Side-chain substitutions in a minibinder against a Metanogen output domain-containing protein

The target is a Metanogen output domain-containing protein from Thermodesulfobacteriota.

Target sequence: MIDTIELRQTMEDHDKAFVEVSFLLDMFVDTIETFVGKSTPSLAVAAGRKMAKNMPIYLDEANASLALSEMVRVFSEGFDITGSFAGKEATITIDHCPINSVCKERNLALDGPTCQMFHYYIAGIMAELTGSPARPTTVEAGDRCVFKLAFSGLKA

Starting binder sequence: MSDEVYEAQLEAVDEIFEEIEEKFRKNGFSSKFGKPLKLLLQFLKDILKEVIKFLNDTDDDDDDDDDEIKLLESLFEAFEKFLEWRKKRQ

Predicted starting complex, target first:
């Protein structure tokens, strides 16, 4: 039997840290929006491109479906994330999305600046891995977050 | 704008986030604490560094030398508000 008392204490520590990270995320996102507003999407993409260079993802070729699978694998350590690729479009699903949980904790709009920054960050990661610009579009925001990446420069 | 000033600005962001992580570790923020929260902090840090780079790269205008300093001051103020808010919860 796993110790029920130990499991409860671990979950309480996680809940406290979640509240604190939510406060910081709210404050820092507001600061970013204040200083760069309209430039935020492009800067999030740039950050994602740099992140991709530091991820443990090693592709012999620019295969978009494999790149999606690898990005999902890396983020699966922290997110309940899945992805599928069809044509020139990826569909990414995050169940119990931590970003939506932050927005709920801080009373922020779903699919607001924080969600959009994260979607553009993921788009930047995928753009670096595939060599093609990717544009994110939100499909669903709530208990499950679904967004699409439209790739404009993929080779057939 | 000198490369030394720019690198110091990036280091200041790193130092803020290192202190944040240390505060979480000292108060029971374990390595088993949800990796999603660590990923969220990394996501924030990565964007903040790009904001600083952007402000420095578009600094062909004399007025823009202060924007990076004002950004860092705002981050420190937000971090101080966080520490004060956290202290009140104890």
């Amino acid at each position: 039997m796993i110790d029920t008392i130990e499991l409860r204490q671990t979950m309480e520590d996680h809940d406290k840290a979640f509240v604190e990270v939510s406060f910081l995320l709210d404050m820092f996102v507001d600061t970013i929006e204040t200083f760069v507003g309209k430039s935020t999407p492009s800067l999030a993409v740039a950050a994602g491109r740099k992140m991709a260079k530091n991820m443990p993802i090693y592709l012999d070729e620019a295969n978009a479906s494999l790149a999606l699978s690898e990005m999902v694998r890396v983020f699966s350590e922290g997110f309940d994330i899945t992805g599928s690729f069809a044509g020139k479009e990826a569909t990414i699903t995050i169940d119990h999305c931590p970003i939506n949980s932050v927005c709920k904790e801080r009373n922020l709009a779903l699919d607001g600046p924080t969600c959009q920054m994260f979607h553009y960050y993921i788009a930047g990661i995928m753009a670096e891995l595939t060599g093609s610009p990717a544009r994110p579009t939100t499909v669903e925001a709530g208990d499950r977050c679904v967004f699409k990446l439209a790739f404009s420069g993929l080779k057939a | 704008m000198s490369d030394e000033v720019y690198e110091a600005q990036l280091e200041a962001v790193d130092e803020i986030f290192e202190e944040i992580e240390e505060k979480f570790r000292k108060n029971g923020f374990s390595s088993k604490f949800g990796k999603p929260l660590k990923l969220l902090l990394q996501f924030l840090k990565d964007i903040l560094k790009e904001v600083i780079k952007f402000l420095n790269d578009t600094d062909d205008d004399d007025d823009d030398d202060d924007d990076e300093i004002k950004l860092l001051e705002s981050l420190f103020e937000a971090f101080e508000k966080f520490l004060e808010w956290r202290k009140k919860r104890q």

All structures and binding effects described here are computed predictions, not measurements.

The first variant carries A78→V in helix 3 of the binder, and the result is improved predicted binding. Alanine rests against target M27 and F28, and valine keeps the same partners. Its two extra methyl groups probably fill the space beside these nonpolar residues more completely. This variant becomes the current lead, and V78 is carried forward.

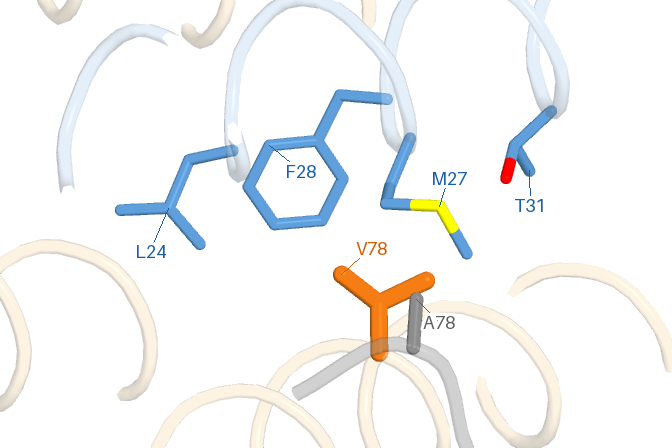
A78→V beside target L24, M27, F28 and T31, with the old side chain in gray, the new one in orange and target residues in blue. In every panel, a dashed line is a polar contact in that particular model; only those that persist from model to model count as bonds in the text.

In predicted binding, the S74→D variant is impaired. Serine and aspartate at this helix 3 position both lie against target F35, but aspartate brings a negative charge to an aromatic ring that cannot compensate it. Binder F17 and I20 also lose target F28, which may outweigh the contacts gained elsewhere. The lead keeps S74.

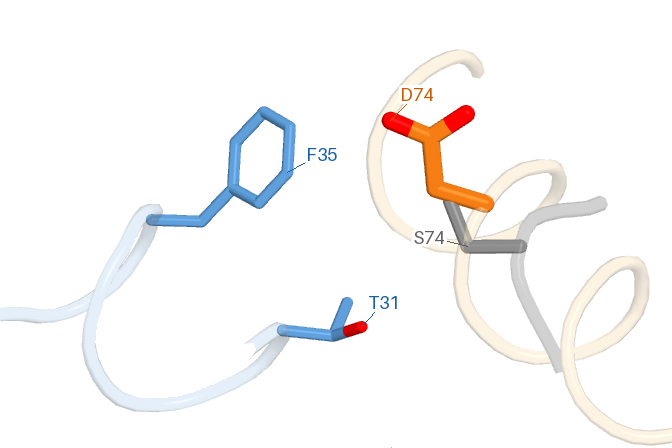
S74→D with target T31 and F35.

The sequence containing L39→K is predicted to bind more loosely than the current lead. Leucine, in helix 2, covers target G78 and F79. Lysine keeps F79, reaches V74 and F75, and hydrogen-bonds to the target backbone at V74 and E77. These bonds may not repay the cost of drawing a charged group out of water, and binder F17 and I20 again lose target F28. L39 stays.

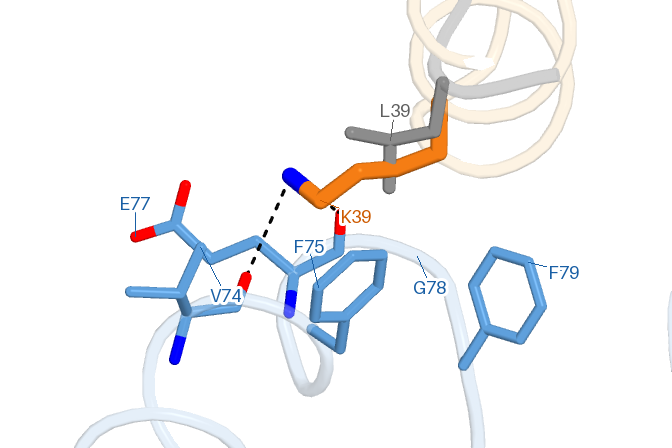
L39→K with target V74, F75, E77, G78 and F79.

After K70→E, the computed affinity is lower. Both residues touch target F35 from helix 3, and the only contact lost is between binder L40 and target F79, so the contacts explain little. Lysine's longer hydrocarbon stem and positive charge may suit an aromatic neighbor better than a carboxylate does. K70 is retained.

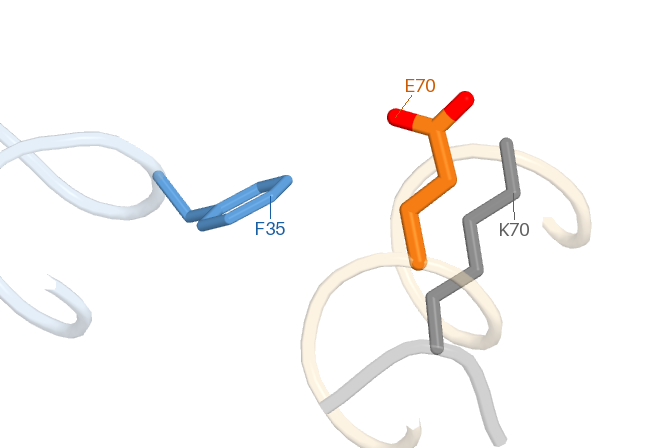
K70→E with target F35.

Consider V51→Y, in helix 2. Relative to the current lead, predicted affinity is lowered. Valine touches target V36, whereas tyrosine spreads over T31 and I32 as well. Meanwhile, in helix 1, binder I20 loses target L24 and F28, and binder F17 loses F28. The large ring plausibly shifts how the binder sits, trading established hydrophobic contacts for new ones. The lead keeps V51.

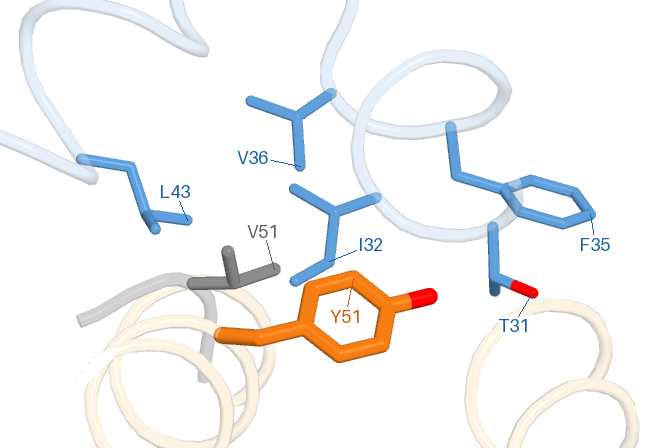
V51→Y with target T31, I32, F35, V36 and L43.

Under D67→Y, the modelled affinity stays about the same. Aspartate and tyrosine alike only graze target F35. This helix 3 position lies at the rim of the interface, where even exchanging a charge for an aromatic ring seems to matter little. The substitution is not carried forward.

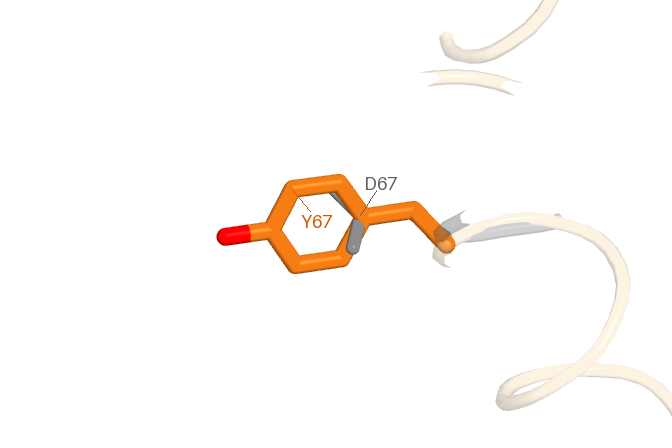
D67→Y, with no target residue near enough to be drawn.

The net result of F33→I is essentially unaffected predicted binding. Phenylalanine, in helix 2, lies against target H14 and makes a backbone hydrogen bond to it. With isoleucine, that bond is absent and only light contact with target H14 and A17 remains. These interactions apparently contribute little, and the current lead stands.

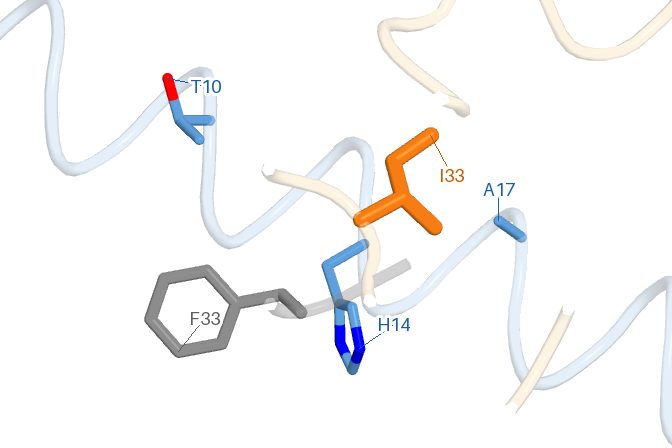
F33→I with target T10, H14 and A17.

As modelled, binding of the F43→G variant is about unchanged. This helix 2 phenylalanine contacts target L25, M117, F118 and Y121, while glycine merely brushes Y121. Such a loss would ordinarily be costly. Binder L40 now reaches target F118 and binder I47 reaches target A47, which may compensate, though the contacts do not fully explain the tolerance. F43 remains in the lead.

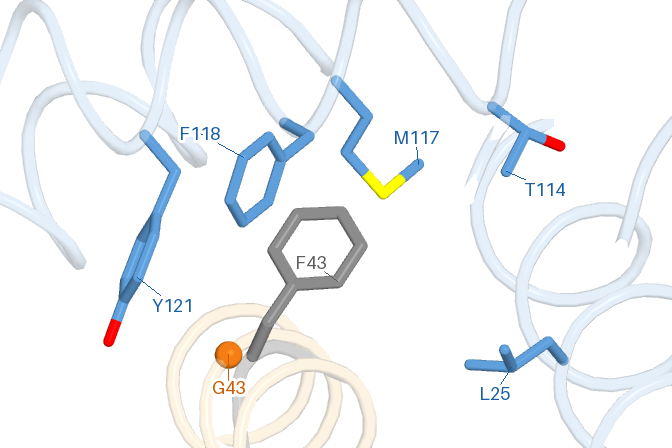
F43→G with target L25, T114, M117, F118 and Y121.

The sequence containing W85→L is expected to bind less tightly. From helix 3, tryptophan extends across target V19, E20 and F23, whereas leucine makes no consistent contact with the target. Leucine is also hydrophobic, so the likely deficit is in reach and surface area, which the broad indole ring supplies. W85 is kept.

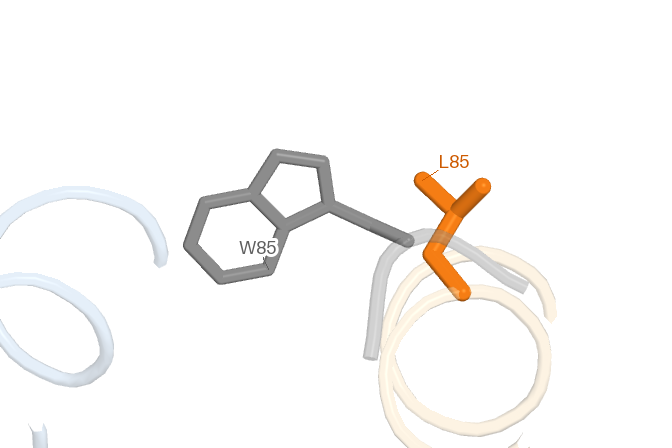
W85→L, with the old binder superimposed on the new pose and no target residue close enough to be drawn.

After I20→R, the predicted affinity is much lower. Isoleucine, in helix 1, nestles against target L24 and F28. Arginine leaves both and forms a salt bridge with target E20. In helix 2, binder I47 and L48 lose target I32, and binder V51 loses target V36. An ion pair appears to be a poor exchange for hydrophobic contact here, particularly when the neighboring helix is disturbed too. I20 stays.

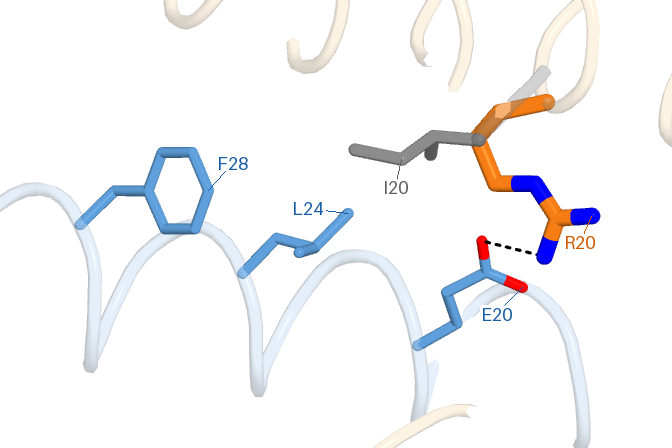
I20→R with target E20, L24 and F28.

Consider next I47→N, in helix 2. Computed affinity is neither appreciably raised nor lowered against the current lead. Isoleucine contacts target I32, A44 and M117, and asparagine keeps the last two. A neutral amide of similar size seems acceptable here, perhaps because it preserves much of the fit. The lead retains I47.

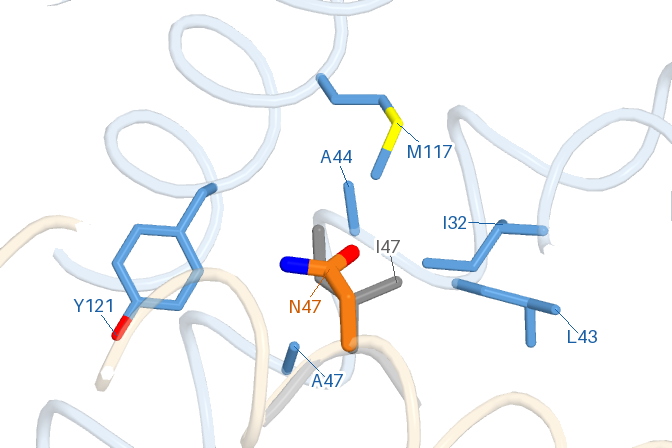
I47→N with target I32, L43, A44, A47, M117 and Y121.

Under L41→D, predicted affinity falls steeply. This helix 2 leucine sits against target V21, which aspartate scarcely reaches. Binder L40 also loses target I99, and binder I47 loses target I32, although new contacts form with target H14 and F18. The likely cause is a short, charged side chain stranded beside a nonpolar surface. L41 is kept.

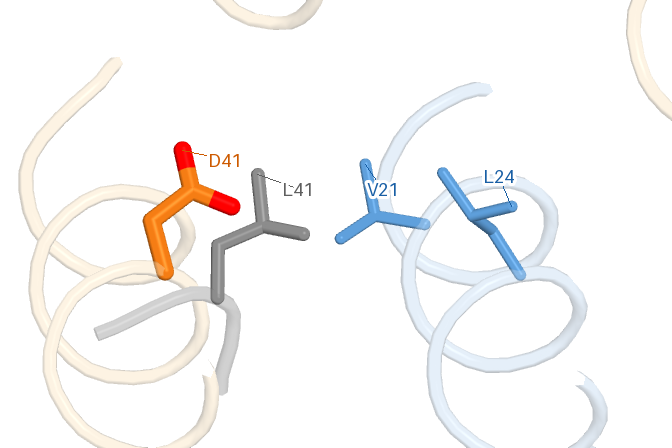
L41→D with target V21 and L24.

For V78→F, the outcome is far poorer predicted binding. Valine touches target M27 and F28, but phenylalanine keeps only M27. Binder I20 also loses target F28, and binder L48 loses target I32. Together with the alanine result, this suggests a space of limited size, which valine fills and an aromatic ring overfills. V78 remains.

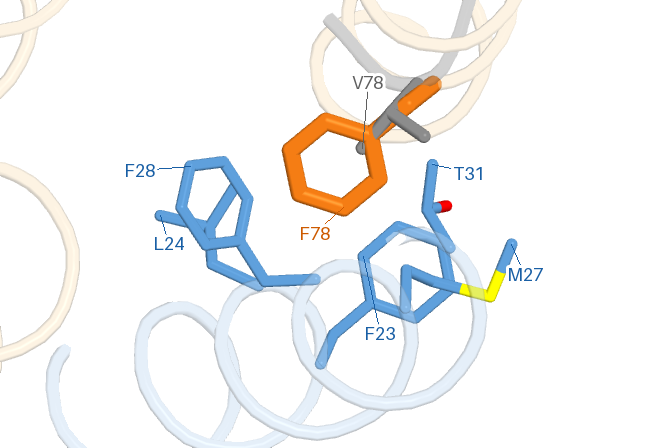
V78→F with target F23, L24, M27, F28 and T31.

In computed binding, the L40→N variant is severely impaired. Leucine reaches from helix 2 to target L25, F79 and I99. Asparagine only skims V21, L25, F79 and P98, and nearby binder L37 loses target A17 and F18. This pocket probably offers too little hydrogen bonding to repay burying an amide. The contrast with I47→N shows how much the cost of a polar group depends on its site. L40 stays.

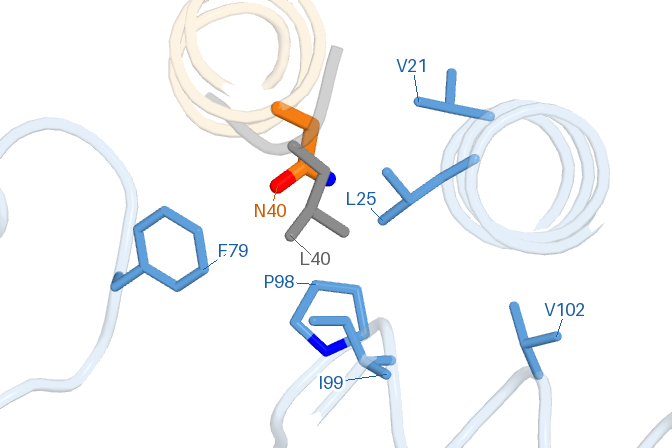
L40→N with target V21, L25, F79, P98, I99 and V102.

The sequence containing L44→V is predicted to bind more tightly than the current lead. Leucine, in helix 2, contacts target L25 and F28, while valine touches only F28. Binder L41 gains target L24, and binder L40 loses target F79. The smaller side chain may let the helix settle more comfortably against the target, although the contacts alone do not establish this. V44 is adopted.

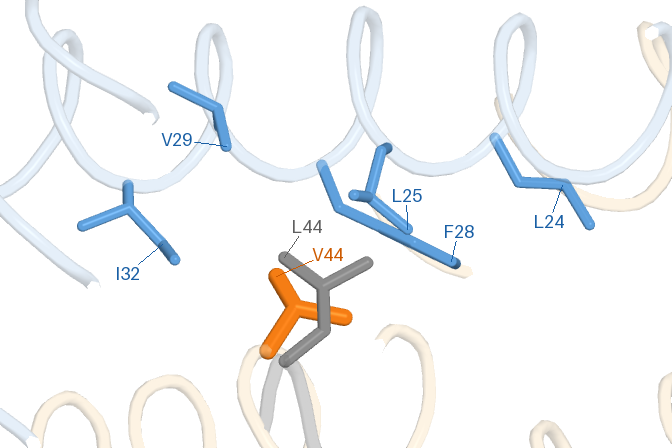
L44→V with target L24, L25, F28, V29 and I32.

The best design overall combines A78→V and L44→V. It has a confidently modelled interface and is predicted to bind better than the starting binder.

Final binder sequence: MSDEVYEAQLEAVDEIFEEIEEKFRKNGFSSKFGKPLKLLLQFVKDILKEVIKFLNDTDDDDDDDDDEIKLLESLFEVFEKFLEWRKKRQ

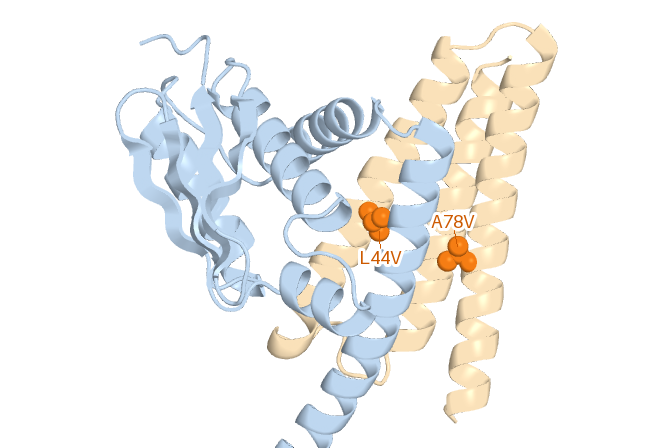
The final complex, with the target in pale blue, the binder in pale orange and the side chains that differ from the start as orange spheres.

The predictions favor a binder that covers the target's hydrophobic helical face, from V21 through L24, L25 and F28 to I32 and V36, with closely fitted nonpolar side chains. Binder I20, L40 and L41 appear central, since a polar or charged replacement at each carries a large predicted penalty. Valine is the preferred residue among those tried at binder positions 44, 51 and 78, and aromatic rings are best avoided at 51 and 78. Position 85, in contrast, favors tryptophan's broad ring over target V19, E20 and F23.

The models also favor leucine over lysine at binder position 39, and no acidic residue at 70 or 74, beside target F35. Binder positions 33, 43, 47 and 67 tolerate the substitutions tried, without predicted gain. The final model has salt bridges from binder K35 to target E77, binder E50 to target K50, and binder R86 and R89 to target E20, but their contribution is untested. Above all, the predictions favor preserving the hydrophobic fit over trading it for extra bulk, a hydrogen bond or an ion pair.